The starting design is a 68-residue helical minibinder, set against a DUF1579 domain-containing protein from Streptomyces. All structures and binding effects here come from computation, and none is measured.

Target sequence: MYDEVPALRDAKRADIAGSWLCVDHTEVTLRPDGKAVIHLLDGQEFDFDDRWRLSGTGTWELTDERMGWNDGQHVRVALTSRTASATRAPGPAEPRDELTERAPAPDAYTWTFELRRDNREELELYFFFGDPDSRSTYVLRRKQP

Starting design: SRVSREAVRERLRKAARRPRMREVLEELAERIGEERLLRIAREYVEQGMQAYQFARALIDLERRLAAQ

Folding the sequences together gives this model.
């Protein structure tokens, strides 16, 4: 079924600027001037299975460009200067014997985050990863003071 | 301009690392041929489909063809 989380259309750059966290020490800082600072961010979608994590700097933008059948706002984060890479340990749900040809960590990469609000109306940045049928999401939450 | 054939092949290769997607792609290739499958996959990528949309579109295509 094509039921989706309702698309957000009312976010502003000021709502997005700031620092964003995920588990395992992932931090993404989106500066008001359009610079992005990325620490240990995993590959999105099918690339998640390559298990690389990237650190570096680049740029970000808030866009409403259509993405397939999703017509809400997106945050594009482009890593253009890699400073480090790491390898994530395989999770219990990952197909081990089908991943013998994992791609190496790239020198540059672009994430496209979708936007949603949680039960407390707090903004979240997320992308899909892993098994497409499960619709598993990788969620960045705003760093709290 | 247009998404390269190599980029589409790489996306299909990565999708096929999942056993269920591999089965769907093999059945599609048998029914319509690899060249036509590649053209259809390119169209999905050019629409900006993310992985879950791409996978669902291919599964739906296989179901339609199997029902004929």
């Amino acid at each position: 079924m094509y039921d989706e989380v309702p698309a957000l259309r009312d976010a502003k750059r000021a709502d997005i600027a700031g620092s964003w966290l995920c588990v395992d020490h992932t931090e993404v800082t989106l500066r008001p001037d359009g610079k992005a600072v990325i620490h240990l961010l995993d590959g999105q979608e099918f690339d998640f299975d390559d298990r690389w994590r990237l650190s570096g700097t680049g740029t970000w933008e808030l866009t409403d460009e259509r993405m397939g059948w999703n017509d809400g706002q997106h945050v594009r984060v482009a890593l253009t200067s890699r400073t480090a890479s790491a390898t994530r340990a395989p999770g219990p749900a990952e197909p081990r014997d089908e991943l013998t040809e994992r791609a190496p960590a790239p020198d540059a990469y672009t994430w496209t985050f979708e936007l949603r609000r949680d039960n407390r109306e707090e903004l979240e940045l997320y992308f899909f990863f892993g098994d497409p049928d499960s619709r598993s999401t990788y969620v960045l939450r705003r760093k709290q003071p | 301009s247009r998404v390269s054939r190599e980029a589409v092949r790489e996306r299909l290769r990565k999708a096929a690392r999942r056993p269920r997607m591999r089965e769907v792609l093999e059945e599609l290739a048998e029914r319509i041929g690899e060249e036509r499958l590649l053209r259809i996959a390119r169209e999905y990528v050019e629409q900006g489909m993310q992985a879950y949309q791409f996978a669902r579109a291919l599964i739906d295509l296989e179901r339609r063809l199997a029902a004929q």

The binder sits on an acidic surface made largely of loops. From helix 1 through the start of helix 2, its R11, K14, R17, R18 and R20 form salt bridges with the target's E45, D47, D49, D50 and D133. Binder A15, A51 and F54 gather around target F46. The end of helix 3, the following loop and the start of helix 4 run along target M67, G68 and W69, while helix 4 also reaches target Y2, F128, P132 and R135.

The predicted outcome of R56→L is a more stable complex with the target. In helix 4, R56 lies against target Y2; leucine keeps that contact and adds target P132. A compact nonpolar side chain plausibly suits these rings better than a long charged one. Binder M21 also reaches target P132, although binder R11 lets go of target E45 and F46. This variant becomes the current lead.

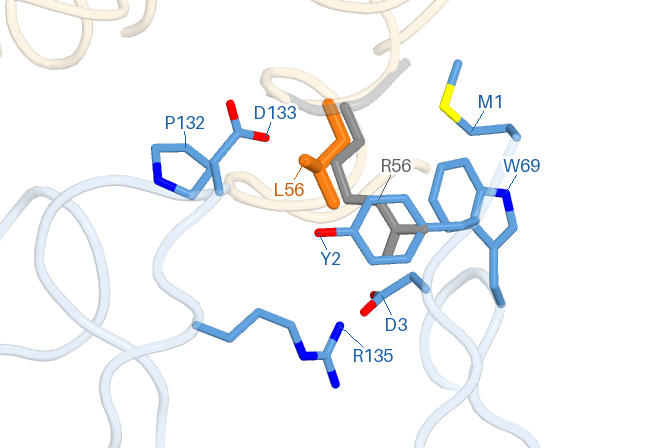
R56→L with target Y2, W69 and P132, the old side chain in gray, the new one in orange and target residues in blue. Dashes in these pictures mark polar contacts in a single prediction; the description keeps to bonds found in a majority of the models.

According to the structural model, R18→K/R22→Y decreases binding. In the loop after helix 1, R18 pairs with target D49 and rests on target G130 and D131. Lysine retains the salt bridge and the G130 contact, but exchanges D131 for target F46. Position 22, in helix 2, has no persistent contact as either residue. Losing arginine's flat guanidinium group at 18 may matter, but the two substitutions cannot be separated. The lead stays.

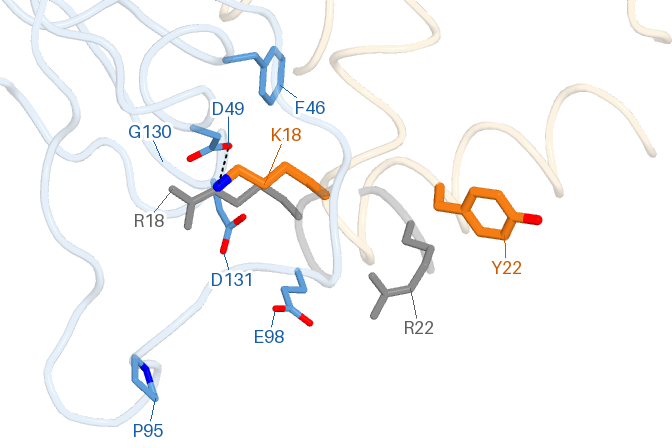
R18→K/R22→Y with target F46, D49, G130 and D131.

Versus the current lead, the R18→Q variant is probably a much weaker binder. Glutamine replaces the salt bridge to target D49 with a hydrogen bond and touches target F46, but leaves target G130 and D131. Binder R17 also loses its hydrogen bond to the target F46 backbone. Either the lost charge or the shorter reach could be responsible, and R18 is kept.

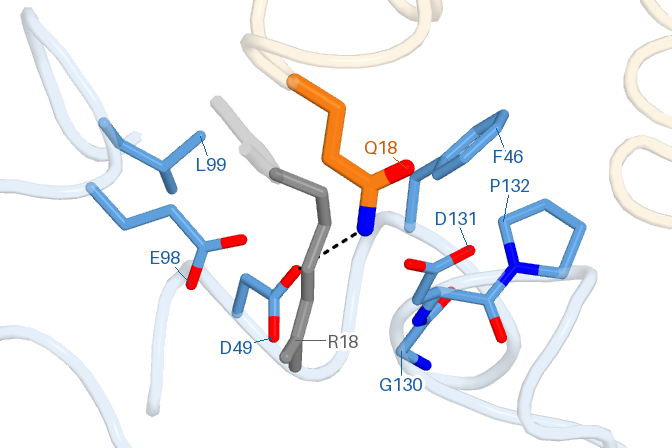
R18→Q with target F46, D49, G130 and D131.

In the prediction, K14→Y lowers affinity sharply. In helix 1, K14 forms a salt bridge with target D47. Tyrosine hydrogen-bonds to that residue's side chain and backbone and leans on target F46, while binder A15 and R17 lose their own contacts with F46. The ring may crowd its neighbors as well as removing a useful charge, so K14 stays.

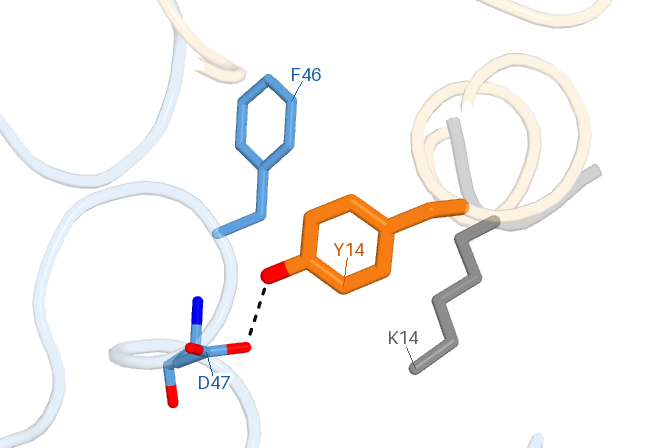
K14→Y with target F46 and D47, the old binder laid onto the new pose.

With the current lead as the baseline, R18→Y raises predicted affinity. Tyrosine trades the salt bridge to target D49 for a hydrogen bond, keeps target G130 and D131, and extends its packing to target F46, D49 and P132. Binder R11 regains target E45 and F46. A positive charge therefore looks dispensable at 18 if the side chain spans this site broadly, which glutamine does not. The lead now carries Y18 and L56.

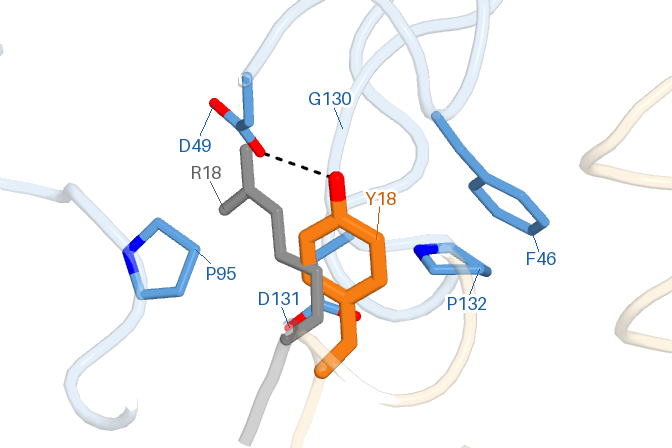
R18→Y with target F46, D49, G130, D131 and P132.

When R17→A/Q50→S is modeled, the complex is strongly destabilized. R17, in helix 1, pairs with target D50, lies along target D49 and hydrogen-bonds to the target F46 backbone; alanine only grazes the target's P95–D97 loop. Q50, in the loop before helix 4, hydrogen-bonds to target E45 and the T112 backbone, whereas serine just brushes E45. The binder shifts, probably because both shorter side chains give up anchoring contacts, though their shares are unknown. Neither is kept.

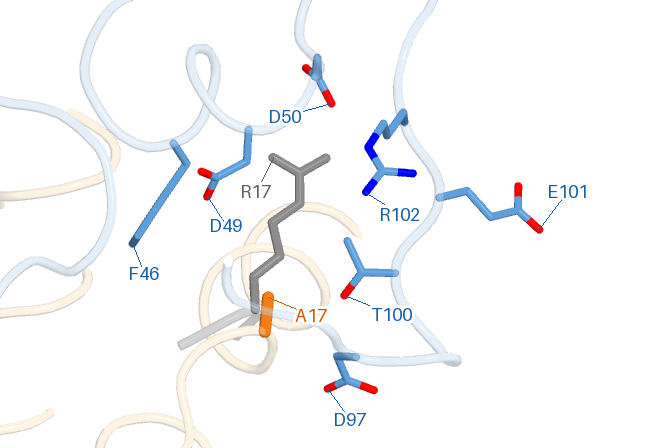
R17→A with target F46, D49, D50 and D97.

The computed outcome of A57→I is a far less stable complex. A57, in helix 4, is only just in contact with target W69, and isoleucine finds no lasting partner. The pose moves, and binder R11 and K14 come off target F46. So slight an original contact does not explain the loss, although a bulky, branched side chain might disturb the binder's own packing. Alanine stays.

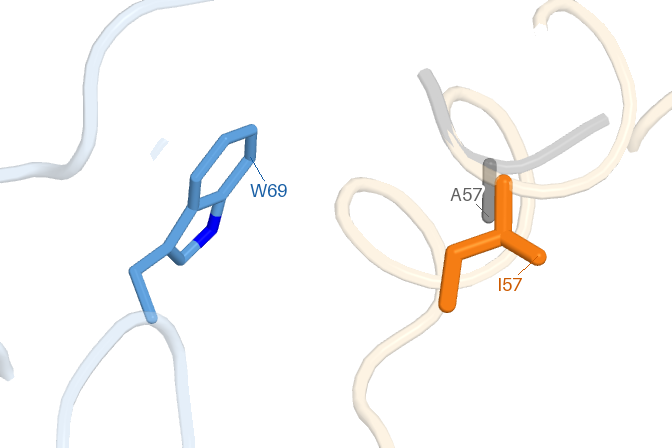
A57→I with target W69.

The structural model has Q47→E/Q50→N increasing binding. Position 47, at the end of helix 3, makes the same backbone-to-backbone hydrogen bond with target G68 as either residue. At 50, the shorter amide leaves target E45 and T112 to rest on target M67 and hydrogen-bond with target E114. That change of partners is a plausible source of the gain, but neither substitution is tested alone. Both join the current lead.

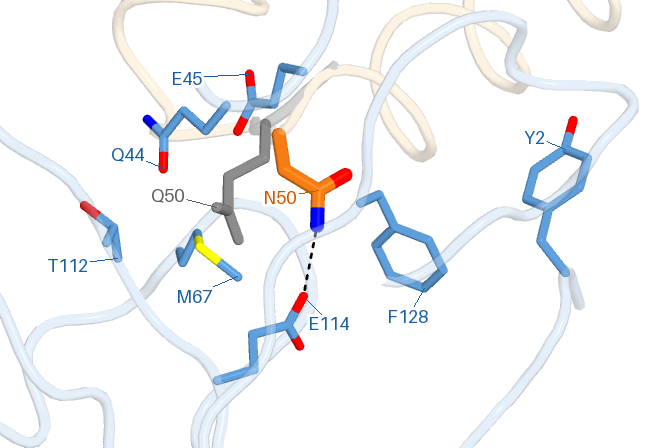
Q50→N with target E45, M67, T112 and E114.

Against the current lead, the R17→F variant is probably a far weaker binder. In the lead, R17 pairs with target D50, lies along target D49 and T100, and hydrogen-bonds to T100 and the backbones of target F46 and E101. With phenylalanine, the binder cannot be placed reliably, so there are no new contacts to interpret. Its ring offers neither the charge nor the hydrogen-bond donors that this site appears to need. R17 remains.

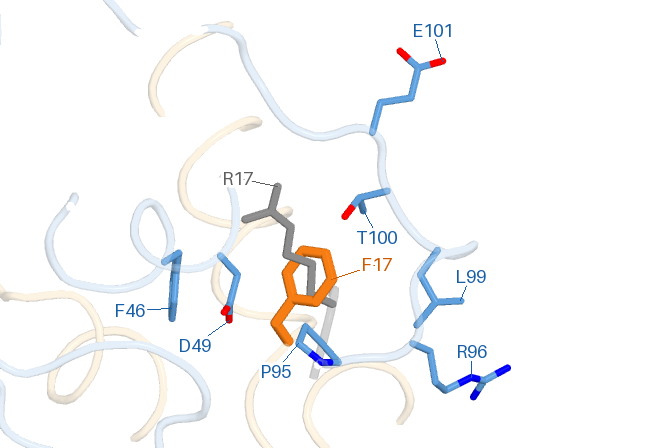
R17→F with target F46, D49, T100 and E101, the variant laid onto the earlier design's pose.

As modeled, E47→F/N50→S lowers affinity substantially. Phenylalanine loses the backbone hydrogen bond to target G68 and makes only glancing contact with target R66. Serine hydrogen-bonds to target E45 in place of asparagine's contacts with target M67 and E114. Together they seem to loosen the binder's hold around target M67 and G68, though neither can be blamed individually. The lead is unchanged.

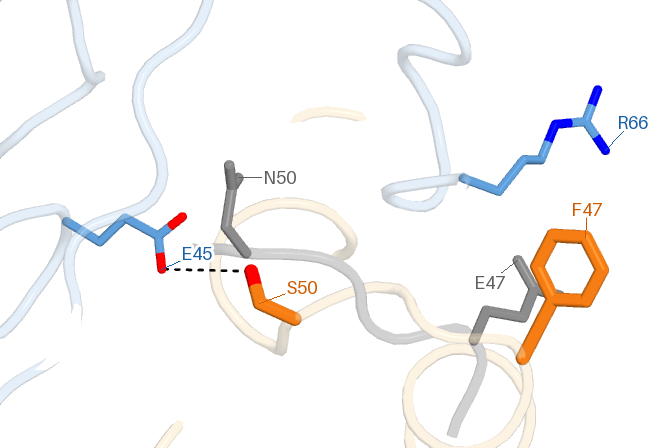
E47→F/N50→S with target E45 and R66, the old binder laid onto the new pose.

Relative to the current lead, Y18→N greatly lowers predicted affinity. Asparagine keeps only target F46, giving up the hydrogen bond to target D49 and the packing across target G130, D131 and P132. The binder shifts, and its R11 and K14 lose F46. As with glutamine, a small amide seems unable to span the site, and Y18 is retained.

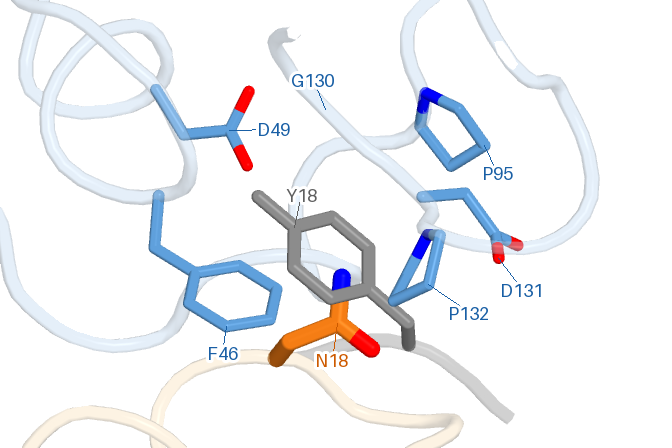
Y18→N with target F46, D49, G130, D131 and P132.

When Y18→N/A51→W is modeled, the complex is heavily destabilized. Here asparagine merely skims the target's G130–P132 stretch that tyrosine covers. At the start of helix 4, W51 repeats alanine's contacts, packing against target E45 and F46 with a backbone hydrogen bond to E45. Since Y18→N is already very costly alone, this shows only that tryptophan does not rescue it. Both are dropped.

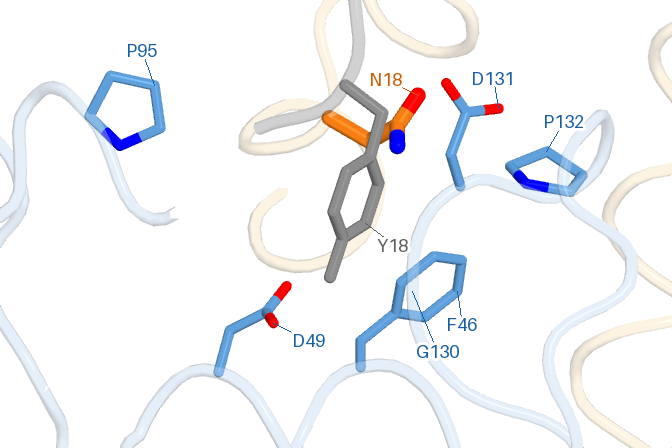
Y18→N with target F46, D49, G130, D131 and P132.

The expected outcome of R17→N is a much less stable complex. Arginine's network with target F46, D49, D50, T100 and E101 gives way to a model with no dependable placement. Asparagine can donate hydrogen bonds, but it is short and neutral. Taken with phenylalanine, this suggests that neither polarity nor bulk alone replaces R17, which stays.

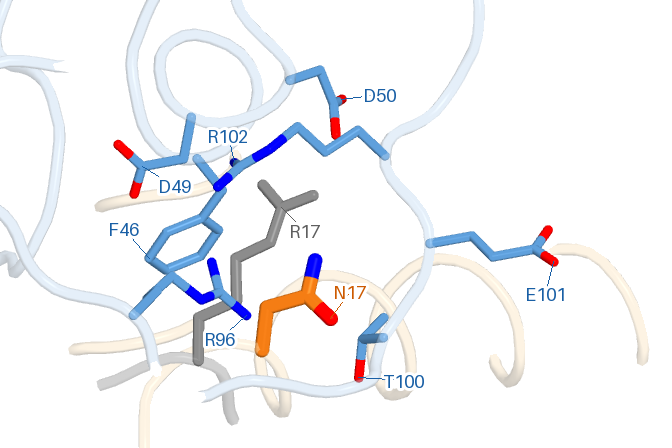
R17→N with target F46, D49, D50, T100 and E101.

According to the structural model, R17→T/G48→L decreases binding. Threonine gives up the salt bridge to target D50 and, in a shifted pose, lies against target R96 and T100 with a backbone hydrogen bond to target D97. In the loop after helix 3, L48 keeps glycine's backbone bond to target G68. Binder R22 picks up a salt bridge with target D97. These new contacts may soften the loss of arginine, but leucine's part is unresolved. The lead stands.

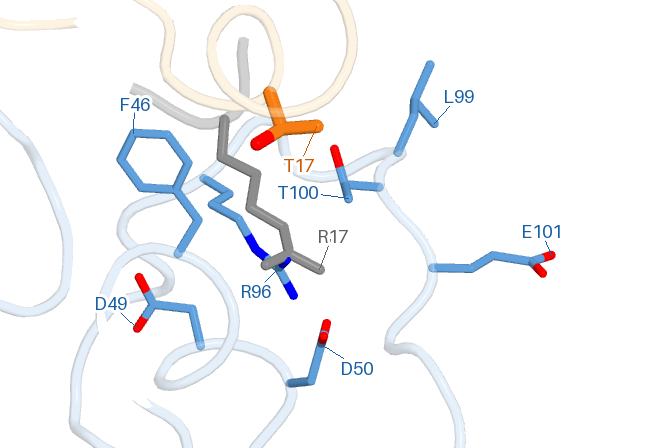
R17→T with target D50, R96 and T100.

Compared with the current lead, the R22→P/A51→V variant is probably a much weaker binder. In the lead, R22 touches target L99, and A51 sits against target E45 and F46; the variant has no trustworthy pose. Proline could disrupt helix 2, and branched valine could fit poorly at the start of helix 4, but the pair cannot distinguish these explanations. Neither is carried forward.

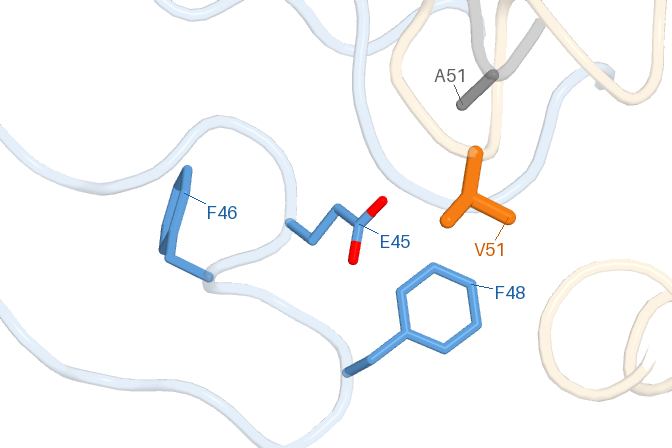
A51→V with target E45, F46 and F48.

In the prediction, E47→A keeps affinity about the same. Alanine preserves the backbone hydrogen bond to target G68, so the glutamate side chain appears to add little. This fits the idea that N50 supplies the earlier gain from Q47→E/Q50→N, without proving it. With no clear improvement, the lead keeps E47.

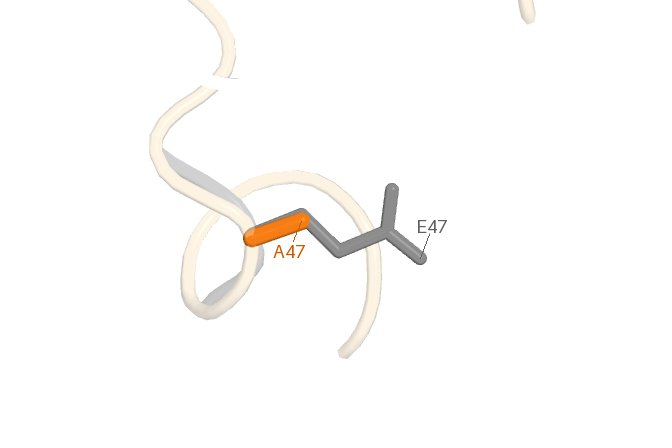
E47→A, with no target residue close enough to be drawn.

Taking the current lead as the baseline, Q53→E lowers predicted affinity. In helix 4, Q53 rests on target W69 and hydrogen-bonds to the target M67 backbone. Glutamate keeps W69 and gains a salt bridge with target R66, but its carboxylate cannot donate a hydrogen bond. The M67 bond disappears, as do the backbone bonds from binder E47 and G48 to target G68. The new ion pair apparently does not repay those losses, and Q53 stays.

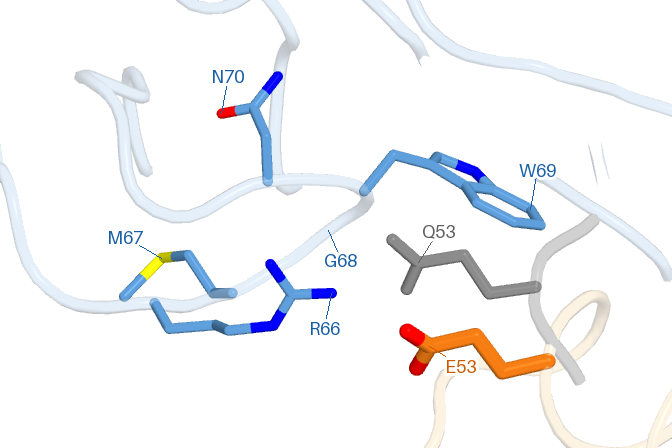
Q53→E with target R66, M67, G68 and W69.

The best design overall carries R18→Y/Q47→E/Q50→N/R56→L. It is predicted to bind far better than the starting design, and its interface is modeled with confidence.

Final design: SRVSREAVRERLRKAARYPRMREVLEELAERIGEERLLRIAREYVEEGMNAYQFALALIDLERRLAAQ

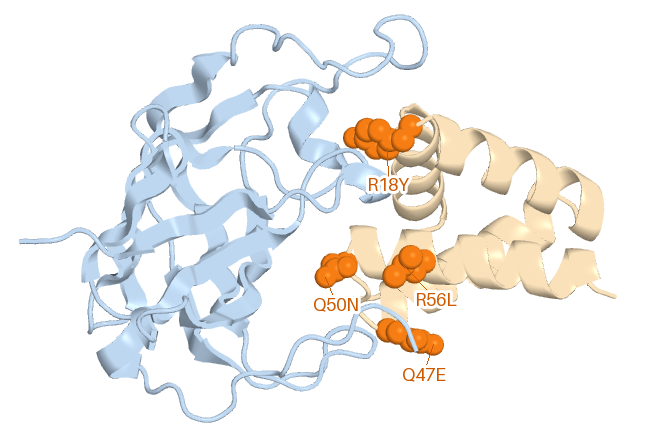
The whole final complex, with the target in pale blue, the binder in pale orange and side chains that differ from the start as orange spheres.

Against this target, the predictions favor long, positive side chains on binder helix 1: K14 facing target D47 and D50, and R17 joining target D50 to the F46 backbone and the T100–E101 loop. Every variant that replaces either one fares worse. Binder position 18 does best with tyrosine, whose ring covers target F46 and G130–P132 while it hydrogen-bonds to target D49; neutral amides there are strongly disfavored. Binder R11, A15, A51 and F54 complete the packing around target F46, and leucine is preferred to arginine at binder position 56, beside target Y2 and W69.

Along target M67–W69, the predictions favor intact backbone hydrogen bonds from binder positions 47 and 48, with glutamate and alanine serving about equally at 47. They favor a hydrogen-bond-donating glutamine over glutamate at binder position 53 and, less certainly, asparagine at 50 facing target E114. They argue against enlarging binder A57 to isoleucine, and against accepting a new salt bridge or aromatic contact at the cost of the hydrogen bonds and packing already in place.